Q: The target is an Smr domain-containing protein from Brachyspira, possibly a single domain of it: MLNKYDFHGKSAKETKLELINILETLINNNFSNSIEIVFGRGLHSINNKPILRHVVIRVVKKYKKIGHIKKYFLRKRTLGGSIIVRLYNQ

The starting nanobody, numbered sequentially along its chain, is: QVQLQESGGGLVQAGGSLRLSCAASGSLLLFYRMGWYRQAPGKQRELVAVIEGRRIKYADSVKGRFTISRDNAKNTVYLQMDSLRPEDTAVYYCNAKRVSDPSLTYWGQGTQVTVSS

Predicted complex (target, then binder):
């Protein structure tokens, strides 16, 4: 069962800060599984839905760059409204 | 708040070696870009080495002689300095810059390295 973190309806600032806290907590606790980060497709909304995807990917890229995330990809089942993030062991 | 404490400096003859340590408290270094900088009297502070995740960069003047490394379990960053030269004489500073927010930047107090000829 994937741990799911839903940011739909949150501001860009809330999403950034909360996501960073979630990732660092998981990494610090040696979580080595995948998680799902939900932000919605943003097809008909300007209420930060397109902004949320951008914010989430930017944060995830930073943590991949420093070696804590193995890979990430947009989830087909949510039509790009979420991503799957795989964390490294250790 | 992150506190950084350098150690391992001292007086050494040219050609010798020293190992600097930078121990951190108050936060985990695994979420930081870590670096060593140095400043000689009358000169600007200059980058010596940086480690960020698996990526390492060195100043040209120290490549092949200095090695930066990190021990996440001890929350410590090291600078192994080999083949030391008089021009390496400086105060060496440890630096931590938070990857998630680069405005969160911390410096140690510095440790003196003196290389005699």
């Amino acid at each position: 069962m994937l741990n799911k973190y839903d940011f739909h309806g949150k501001s860009a600032k809330e999403t950034k800060l909360e996501l960073i806290n979630i990732l660092e907590t998981l990494i610090n606790n040696n979580f080595s599984n995948s998680i799902e980060i939900v932000f919605g497709r943003g097809l008909h909304s300007i209420n930060n839905k397109p902004i949320l995807r951008h914010v989430v990917i930017r944060v995830v890229k930073k943590y991949k760059k420093i070696g804590h995330i193995k890979k990430y990809f947009l989830r087909k089942r949510t039509l790009g409204g979420s991503i799957i993030v795989r964390l490294y062991n250790q | 708040q992150v506190q950084l404490q350098e150690s391992g400096g001292g007086l050494v003859q040219a050609g010798g070696s020293l190992r600097l340590s930078c121990a951190a408290s108050g936060s985990l270094l695994l979420f930081y870009r870590m670096g060593w900088y140095r400043q000689a009297p009358g000169k600007q502070r200059e980058l010596v080495a940086v480690i960020e995740g698996r990526r390492i960069k060195y100043a040209d003047s120290v490549k092949g002689r200095f090695t930066i490394s990190r021990d996440n379990a001890k929350n410590t960053v090291y600078l192994q300095m080999d083949s030391l030269r008089p021009e390496d004489t400086a105060v060496y500073y440890c630096n931590a810059k938070r990857v998630s927010d680069p405005s969160l930047t911390y410096w140690g107090q510095g440790t003196q390295v003196t290389v005699s000829s």

A: All structures and binding effects here come from computation, and none has been measured.

Q: What does F31H/R55D do to the nanobody?

A: The pair is predicted to be deleterious. In CDR1, F31 lies against target E24, I27, Y63 and H68, while R55 in CDR2 sits near the like-charged target K65. The variant has no reliable pose, so neither mutation can be singled out. The starting design remains the template, the best so far on which each step builds.

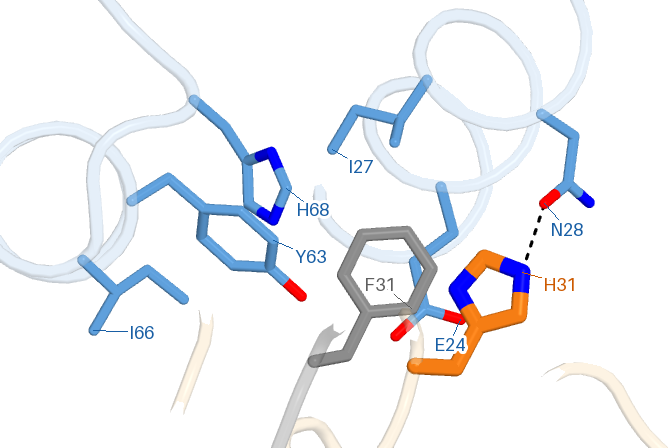
F31H near target E24, I27, Y63 and H68, with the old side chain gray, the new one orange and target residues blue. In every panel, a dashed line is a polar contact in that particular model; the discussion ignores those that don't recur across predictions.

Q: And L30T/R55L?

A: This step is predicted to be beneficial and becomes the template. T30 only grazes target N28 and H68, giving up leucine's packing and backbone hydrogen bond with H68. L55 rests against target K65 and I66, plausibly relieving charge repulsion. Binder E52 also gains a salt bridge to target K62, and binder R54 a backbone hydrogen bond to target I66. This step alone cannot divide the credit.

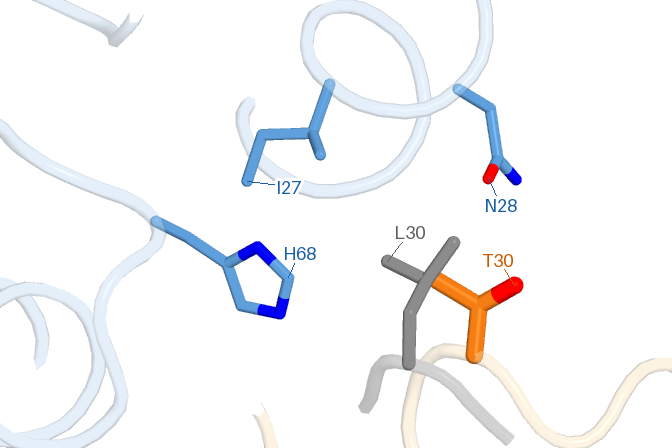
L30T beside target I27, N28 and H68.

Q: How does R54D/R98Y fare?

A: It is predicted to be very harmful. In the template, R54 bonds to the target's I66 backbone and touches its G67 and Y88, while R98 in CDR3 forms a salt bridge with target E24. Removing both positive charges leaves no trustworthy pose, and either mutation could be responsible.

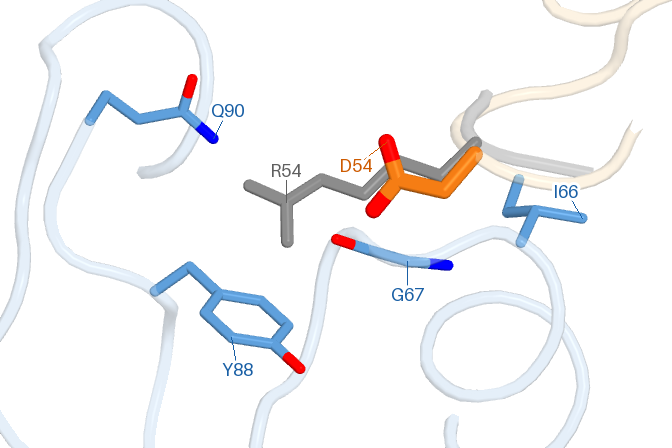
R54D laid onto the template's pose, near target I66, G67 and Y88.

Q: What about R54Y alone?

A: R54Y is predicted to be strongly deleterious, again without a dependable pose. Tyrosine could in principle make the same backbone bond, so arginine's flexibility or charge may be what suits the surface around target G67 and Y88.

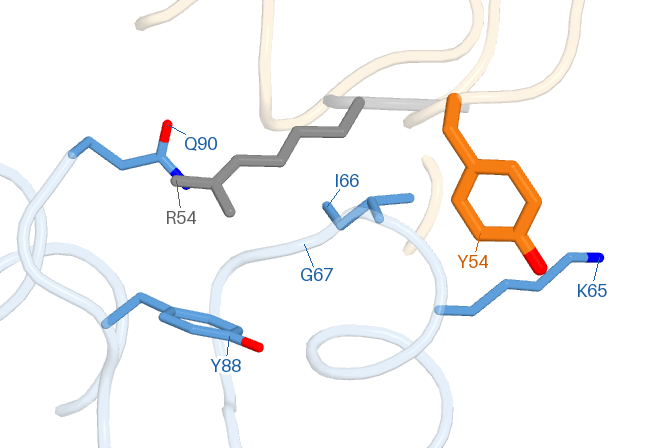
R54Y near target I66, G67 and Y88.

Q: What comes of S100F in CDR3?

A: The mutation is predicted to be helpful and joins the template. Serine touches only target I20, whereas phenylalanine also reaches K16, V59, K62 and Y63 on the target's helices, although binder V99 loses touch with target I66. Covering this largely nonpolar patch is a possible reason for the gain.

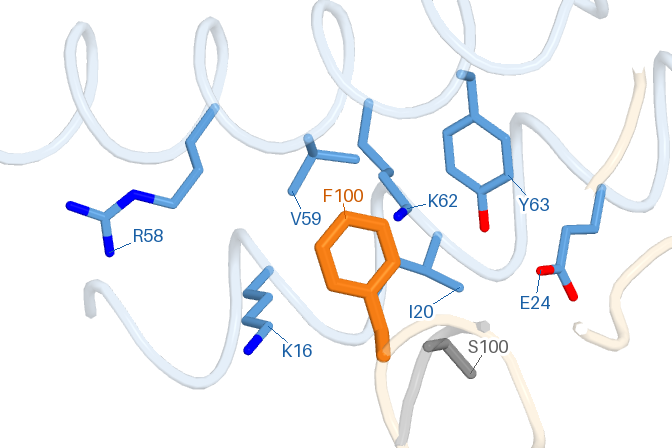
S100F among target K16, I20, V59, K62 and Y63.

Q: And F100A?

A: That is predicted to be neutral, so the template keeps F100. Alanine meets only target I20, and binder V99 regains target I66. Since so small a residue does about as well, broad packing cannot fully explain the previous step. Replacing polar serine with something nonpolar may matter more.

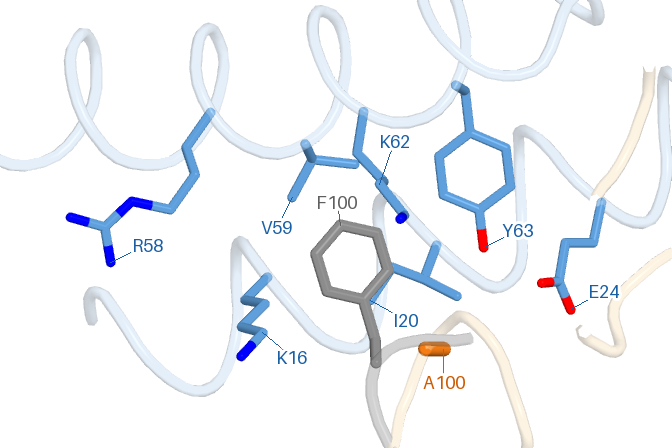
F100A facing target I20, V59, K62 and Y63.

Q: What does R98Y do by itself?

A: It is predicted to be highly deleterious. Tyrosine cannot reproduce arginine's salt bridge with target E24, and no convincing pose emerges. Either the lost pairing or the bulky ring could be the cause.

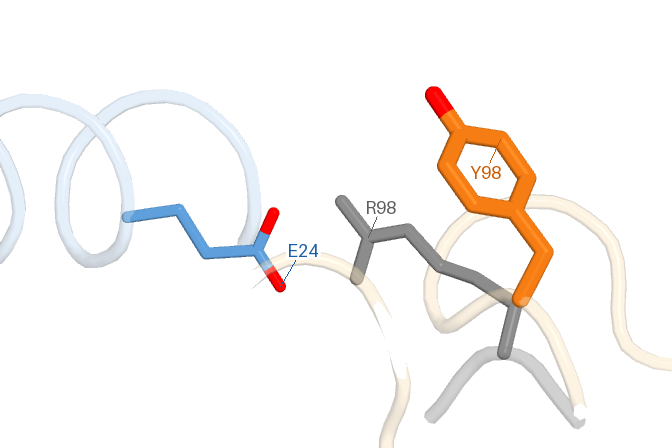
R98Y laid onto the template's pose, by target E24.

Q: How does L28N/F100M compare?

A: Together they are predicted to be beneficial, and both carry forward. In CDR1, L28 has no stable contact in the template, and the new asparagine just brushes the target's own N28. M100 keeps phenylalanine's contacts with target I20, V59, K62 and Y63 but not K16, and binder V99 returns to target I66. Methionine's flexibility may help, though neither mutation is isolated.

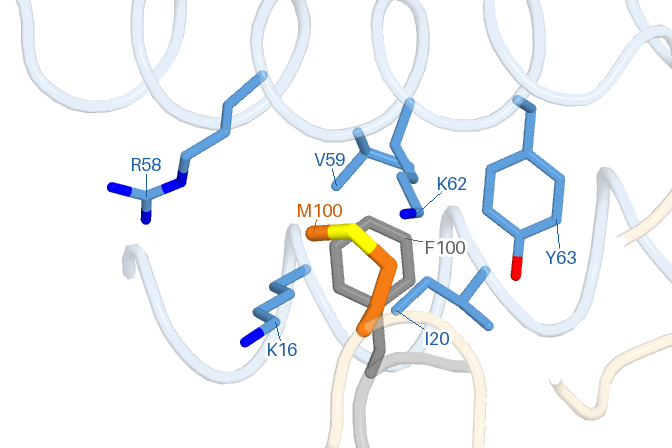
F100M among target K16, I20, V59, K62 and Y63.

Q: What happens with F31L?

A: F31L is predicted to be harmful, and the template stands. Leucine still meets target E24 and I27, but loses the ring's contacts with target N28 and Y63. Binder T30 gains hydrogen bonds to target H68, while CDR2 loses contacts with target K65, I66 and G67. A broad, flat ring seems to fill this site better.

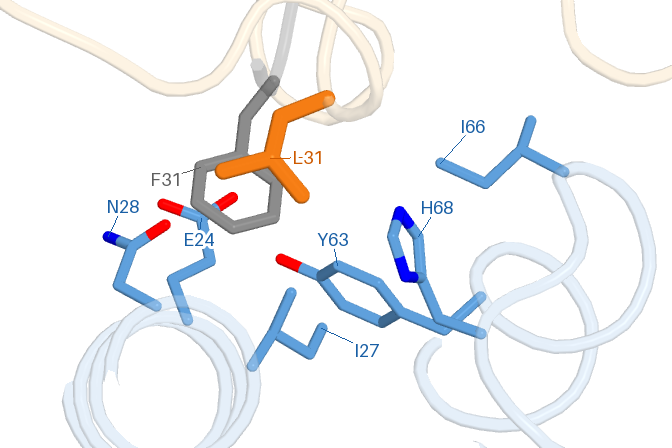
F31L near target E24, I27, N28 and Y63.

Q: And the reversion L55R?

A: Restoring arginine is predicted to be deleterious. Leucine lies against target K65 and I66, whereas arginine keeps only K65 and brings a positive charge close to it. This suggests that R55L contributed to the gain from L30T/R55L.

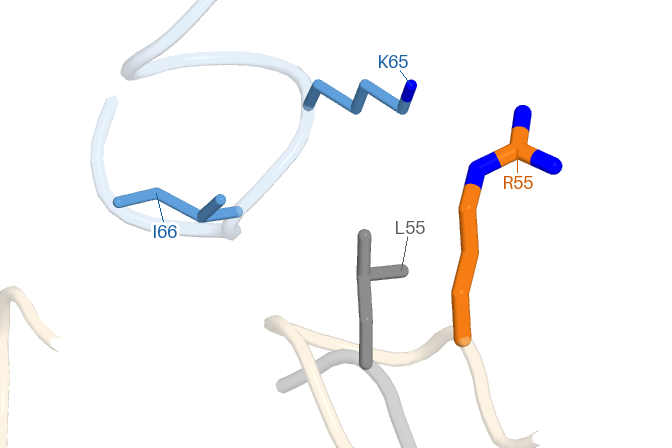
L55R beside target K65 and I66.

Q: What about L55E?

A: Glutamate is predicted to be helpful and enters the template. It trades leucine's packing for a salt bridge with target K65, and the order of glutamate, leucine, then arginine fits a preference for opposite charge. Binder N28 and T30 also gain hydrogen bonds to target N28 and H68, respectively. Binder R54 loses its backbone bond to target I66, so that bond appears dispensable.

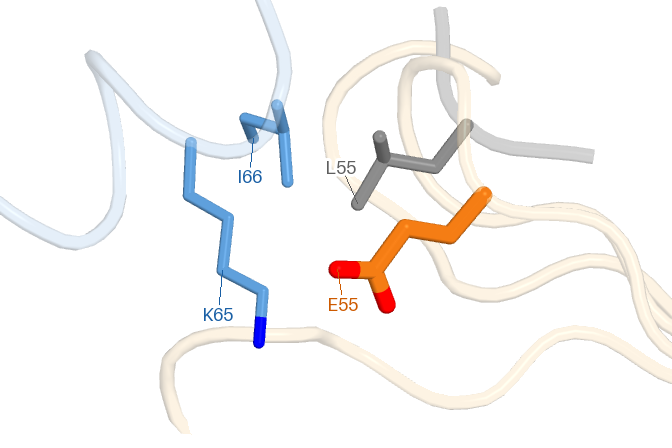
L55E beside target K65 and I66.

Q: What is the effect of V99Y in CDR3?

A: It is predicted to be severely harmful. Valine sits against target K62 and I66, while tyrosine touches Y63 and I66 instead. Binder R54 recovers its backbone bond, but binder T30 loses target H68 and binder F31 loses target Y63. The larger side chain probably displaces CDR1.

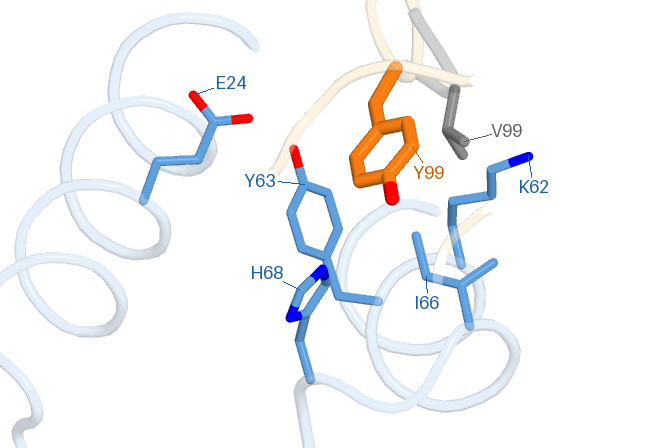
V99Y among target K62, Y63, I66 and H68.

Q: And E55P?

A: Proline here is predicted to be strongly deleterious. The salt bridge with target K65 disappears, and no lasting contact replaces it. Proline also restricts the backbone, which may distort CDR2.

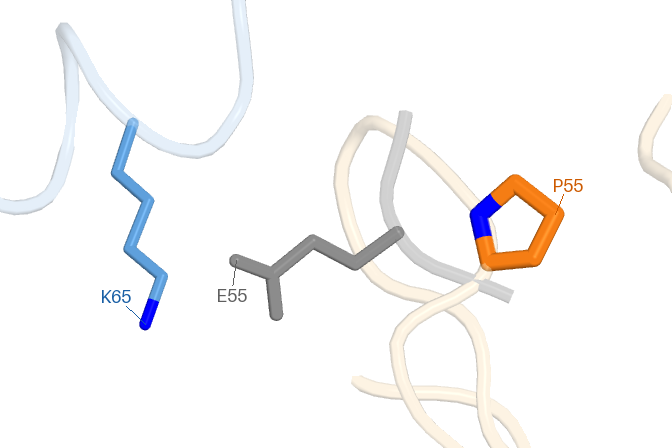
E55P near target K65.

Q: How does G53S in CDR2 turn out?

A: The step is predicted to be harmful. Glycine only skims target K65 and I66, whereas serine presses against I66 and hydrogen-bonds to its backbone. The added contacts do not explain the result. The loop may need a backbone shape that glycine adopts most easily.

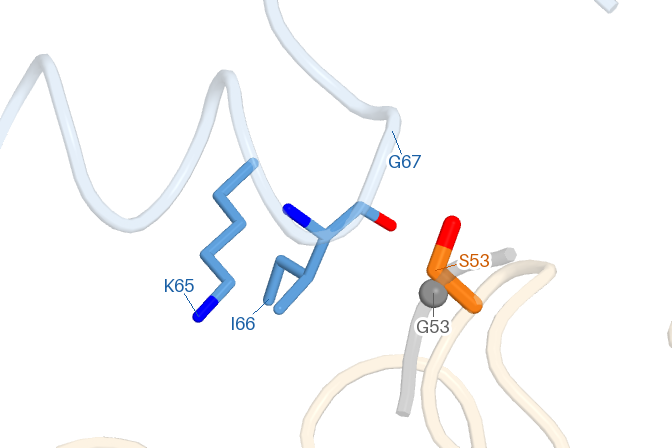
G53S near target K65, I66 and G67.

Q: What follows from T30P/E55D?

A: This combination is predicted to be very deleterious. P30 has a backbone hydrogen bond to target H68, but lacks threonine's side-chain bond and packing there. D55 keeps the negative charge yet scarcely reaches target K65, presumably because it is shorter than glutamate. Either change could account for the drop.

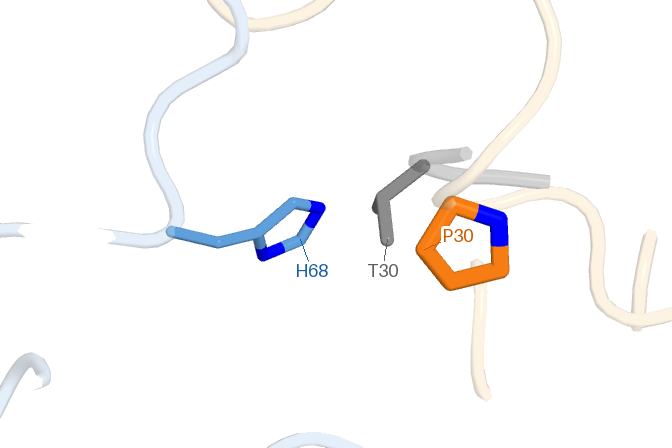
T30P beside target H68.

Q: And R98H?

A: Histidine is predicted to be beneficial and joins the template. A hydrogen bond to target E24 replaces the salt bridge. Binder M100 gains a backbone hydrogen bond to target K16, while binder T30 loses its packing on target H68 but stays bonded to it. A salt bridge thus seems unnecessary, and histidine may fit where the longer tyrosine ring does not.

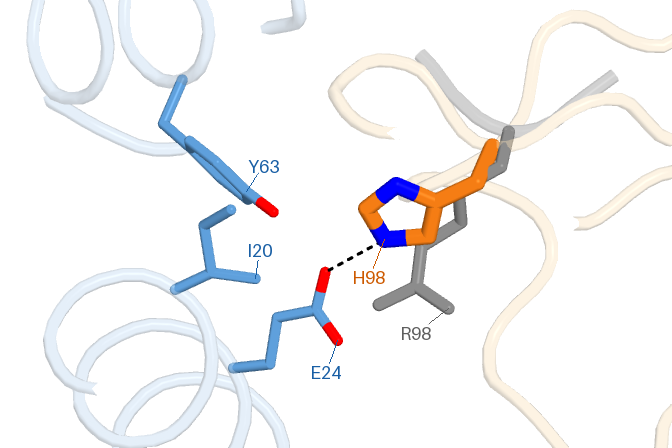
R98H near target I20, E24 and Y63.

Q: What does N28Y/T30Q do?

A: The pair is predicted to be harmful. Binder Y28 leans on target N28 in place of hydrogen-bonding to it. Binder Q30 bonds to that asparagine instead, lies against target H68 and bonds to it through the backbone. These contacts offer no clear reason for the decline, nor show which mutation causes it.

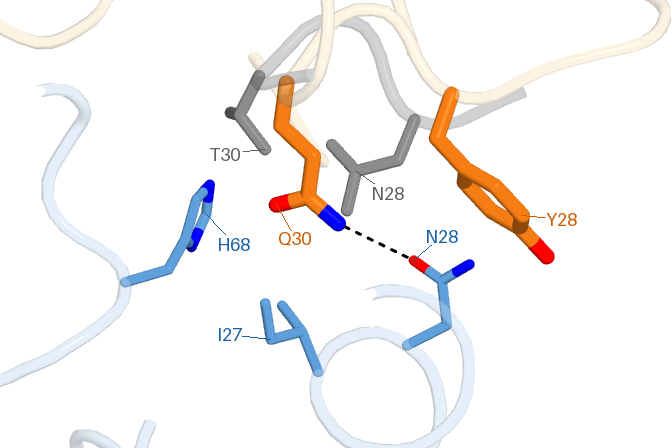
N28Y/T30Q near target I27, N28 and H68.

Q: What about G53V?

A: G53V is predicted to be deleterious. Valine makes fuller contact with target I66 than glycine does, yet fares worse, as serine did. Both results suggest that the loop needs glycine's conformational freedom or has little room for a side chain.

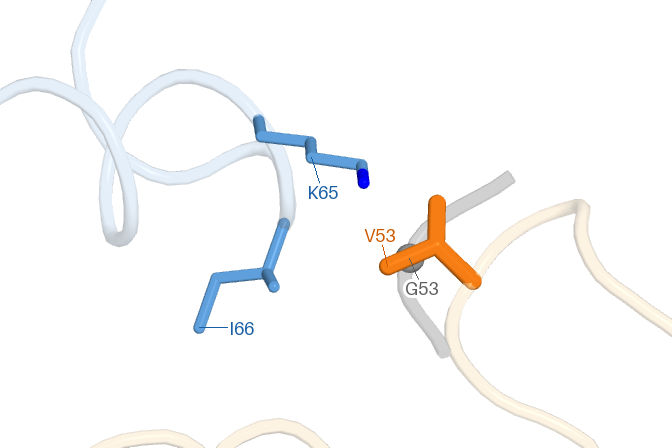
G53V beside target K65 and I66.

Q: And F31I?

A: Isoleucine is predicted to be highly harmful. It retains target E24, I27 and Y63 but loses target N28 and H68. The hydrogen bonds from binder N28 and M100 to target N28 and K16 also vanish. As with leucine, an aliphatic side chain appears to be a poor substitute for the ring.

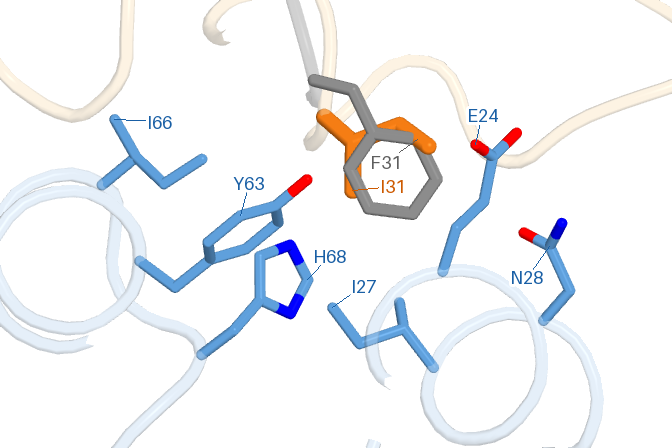
F31I among target E24, I27, N28, Y63 and H68.

Q: Which design comes out best overall?

A: The template after R98H, which carries L28N/L30T/R55E/R98H/S100M relative to the start. It is predicted to be far better than the starting nanobody, with a confidently modelled interface. Its sequence is: QVQLQESGGGLVQAGGSLRLSCAASGSNLTFYRMGWYRQAPGKQRELVAVIEGREIKYADSVKGRFTISRDNAKNTVYLQMDSLRPEDTAVYYCNAKHVMDPSLTYWGQGTQVTVSS

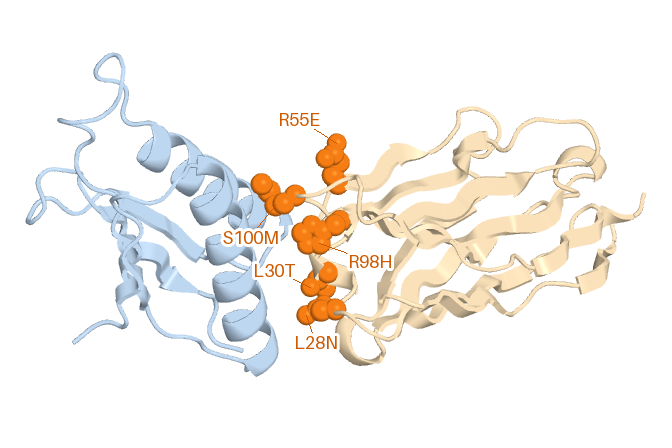
The whole final complex, with the target pale blue, the binder pale orange and side chains that differ from the start as orange spheres.

Q: What does this target want from a binder?

A: The predictions favor nonpolar packing on its helices, supported by well-placed polar partners. Binder position 31 prefers phenylalanine, spanning target E24, I27, N28, Y63 and H68. Position 99 suits a compact valine against target K62 and I66. Position 100 favors a nonpolar residue by target I20, with methionine also reaching V59, K62 and Y63.

Binder glutamates at 52 and 55 pair with target K62 and K65, and histidine at 98 bonds to target E24. Small polar residues at binder 28 and 30 bond to target N28 and H68, though their separate value is untested. The predictions also favor keeping binder G53 and R54.

They disfavor leucine or isoleucine at binder 31, serine or valine at 53, arginine or proline at 55, and tyrosine at 54, 98 or 99. Extra contacts alone do not reliably improve predicted binding.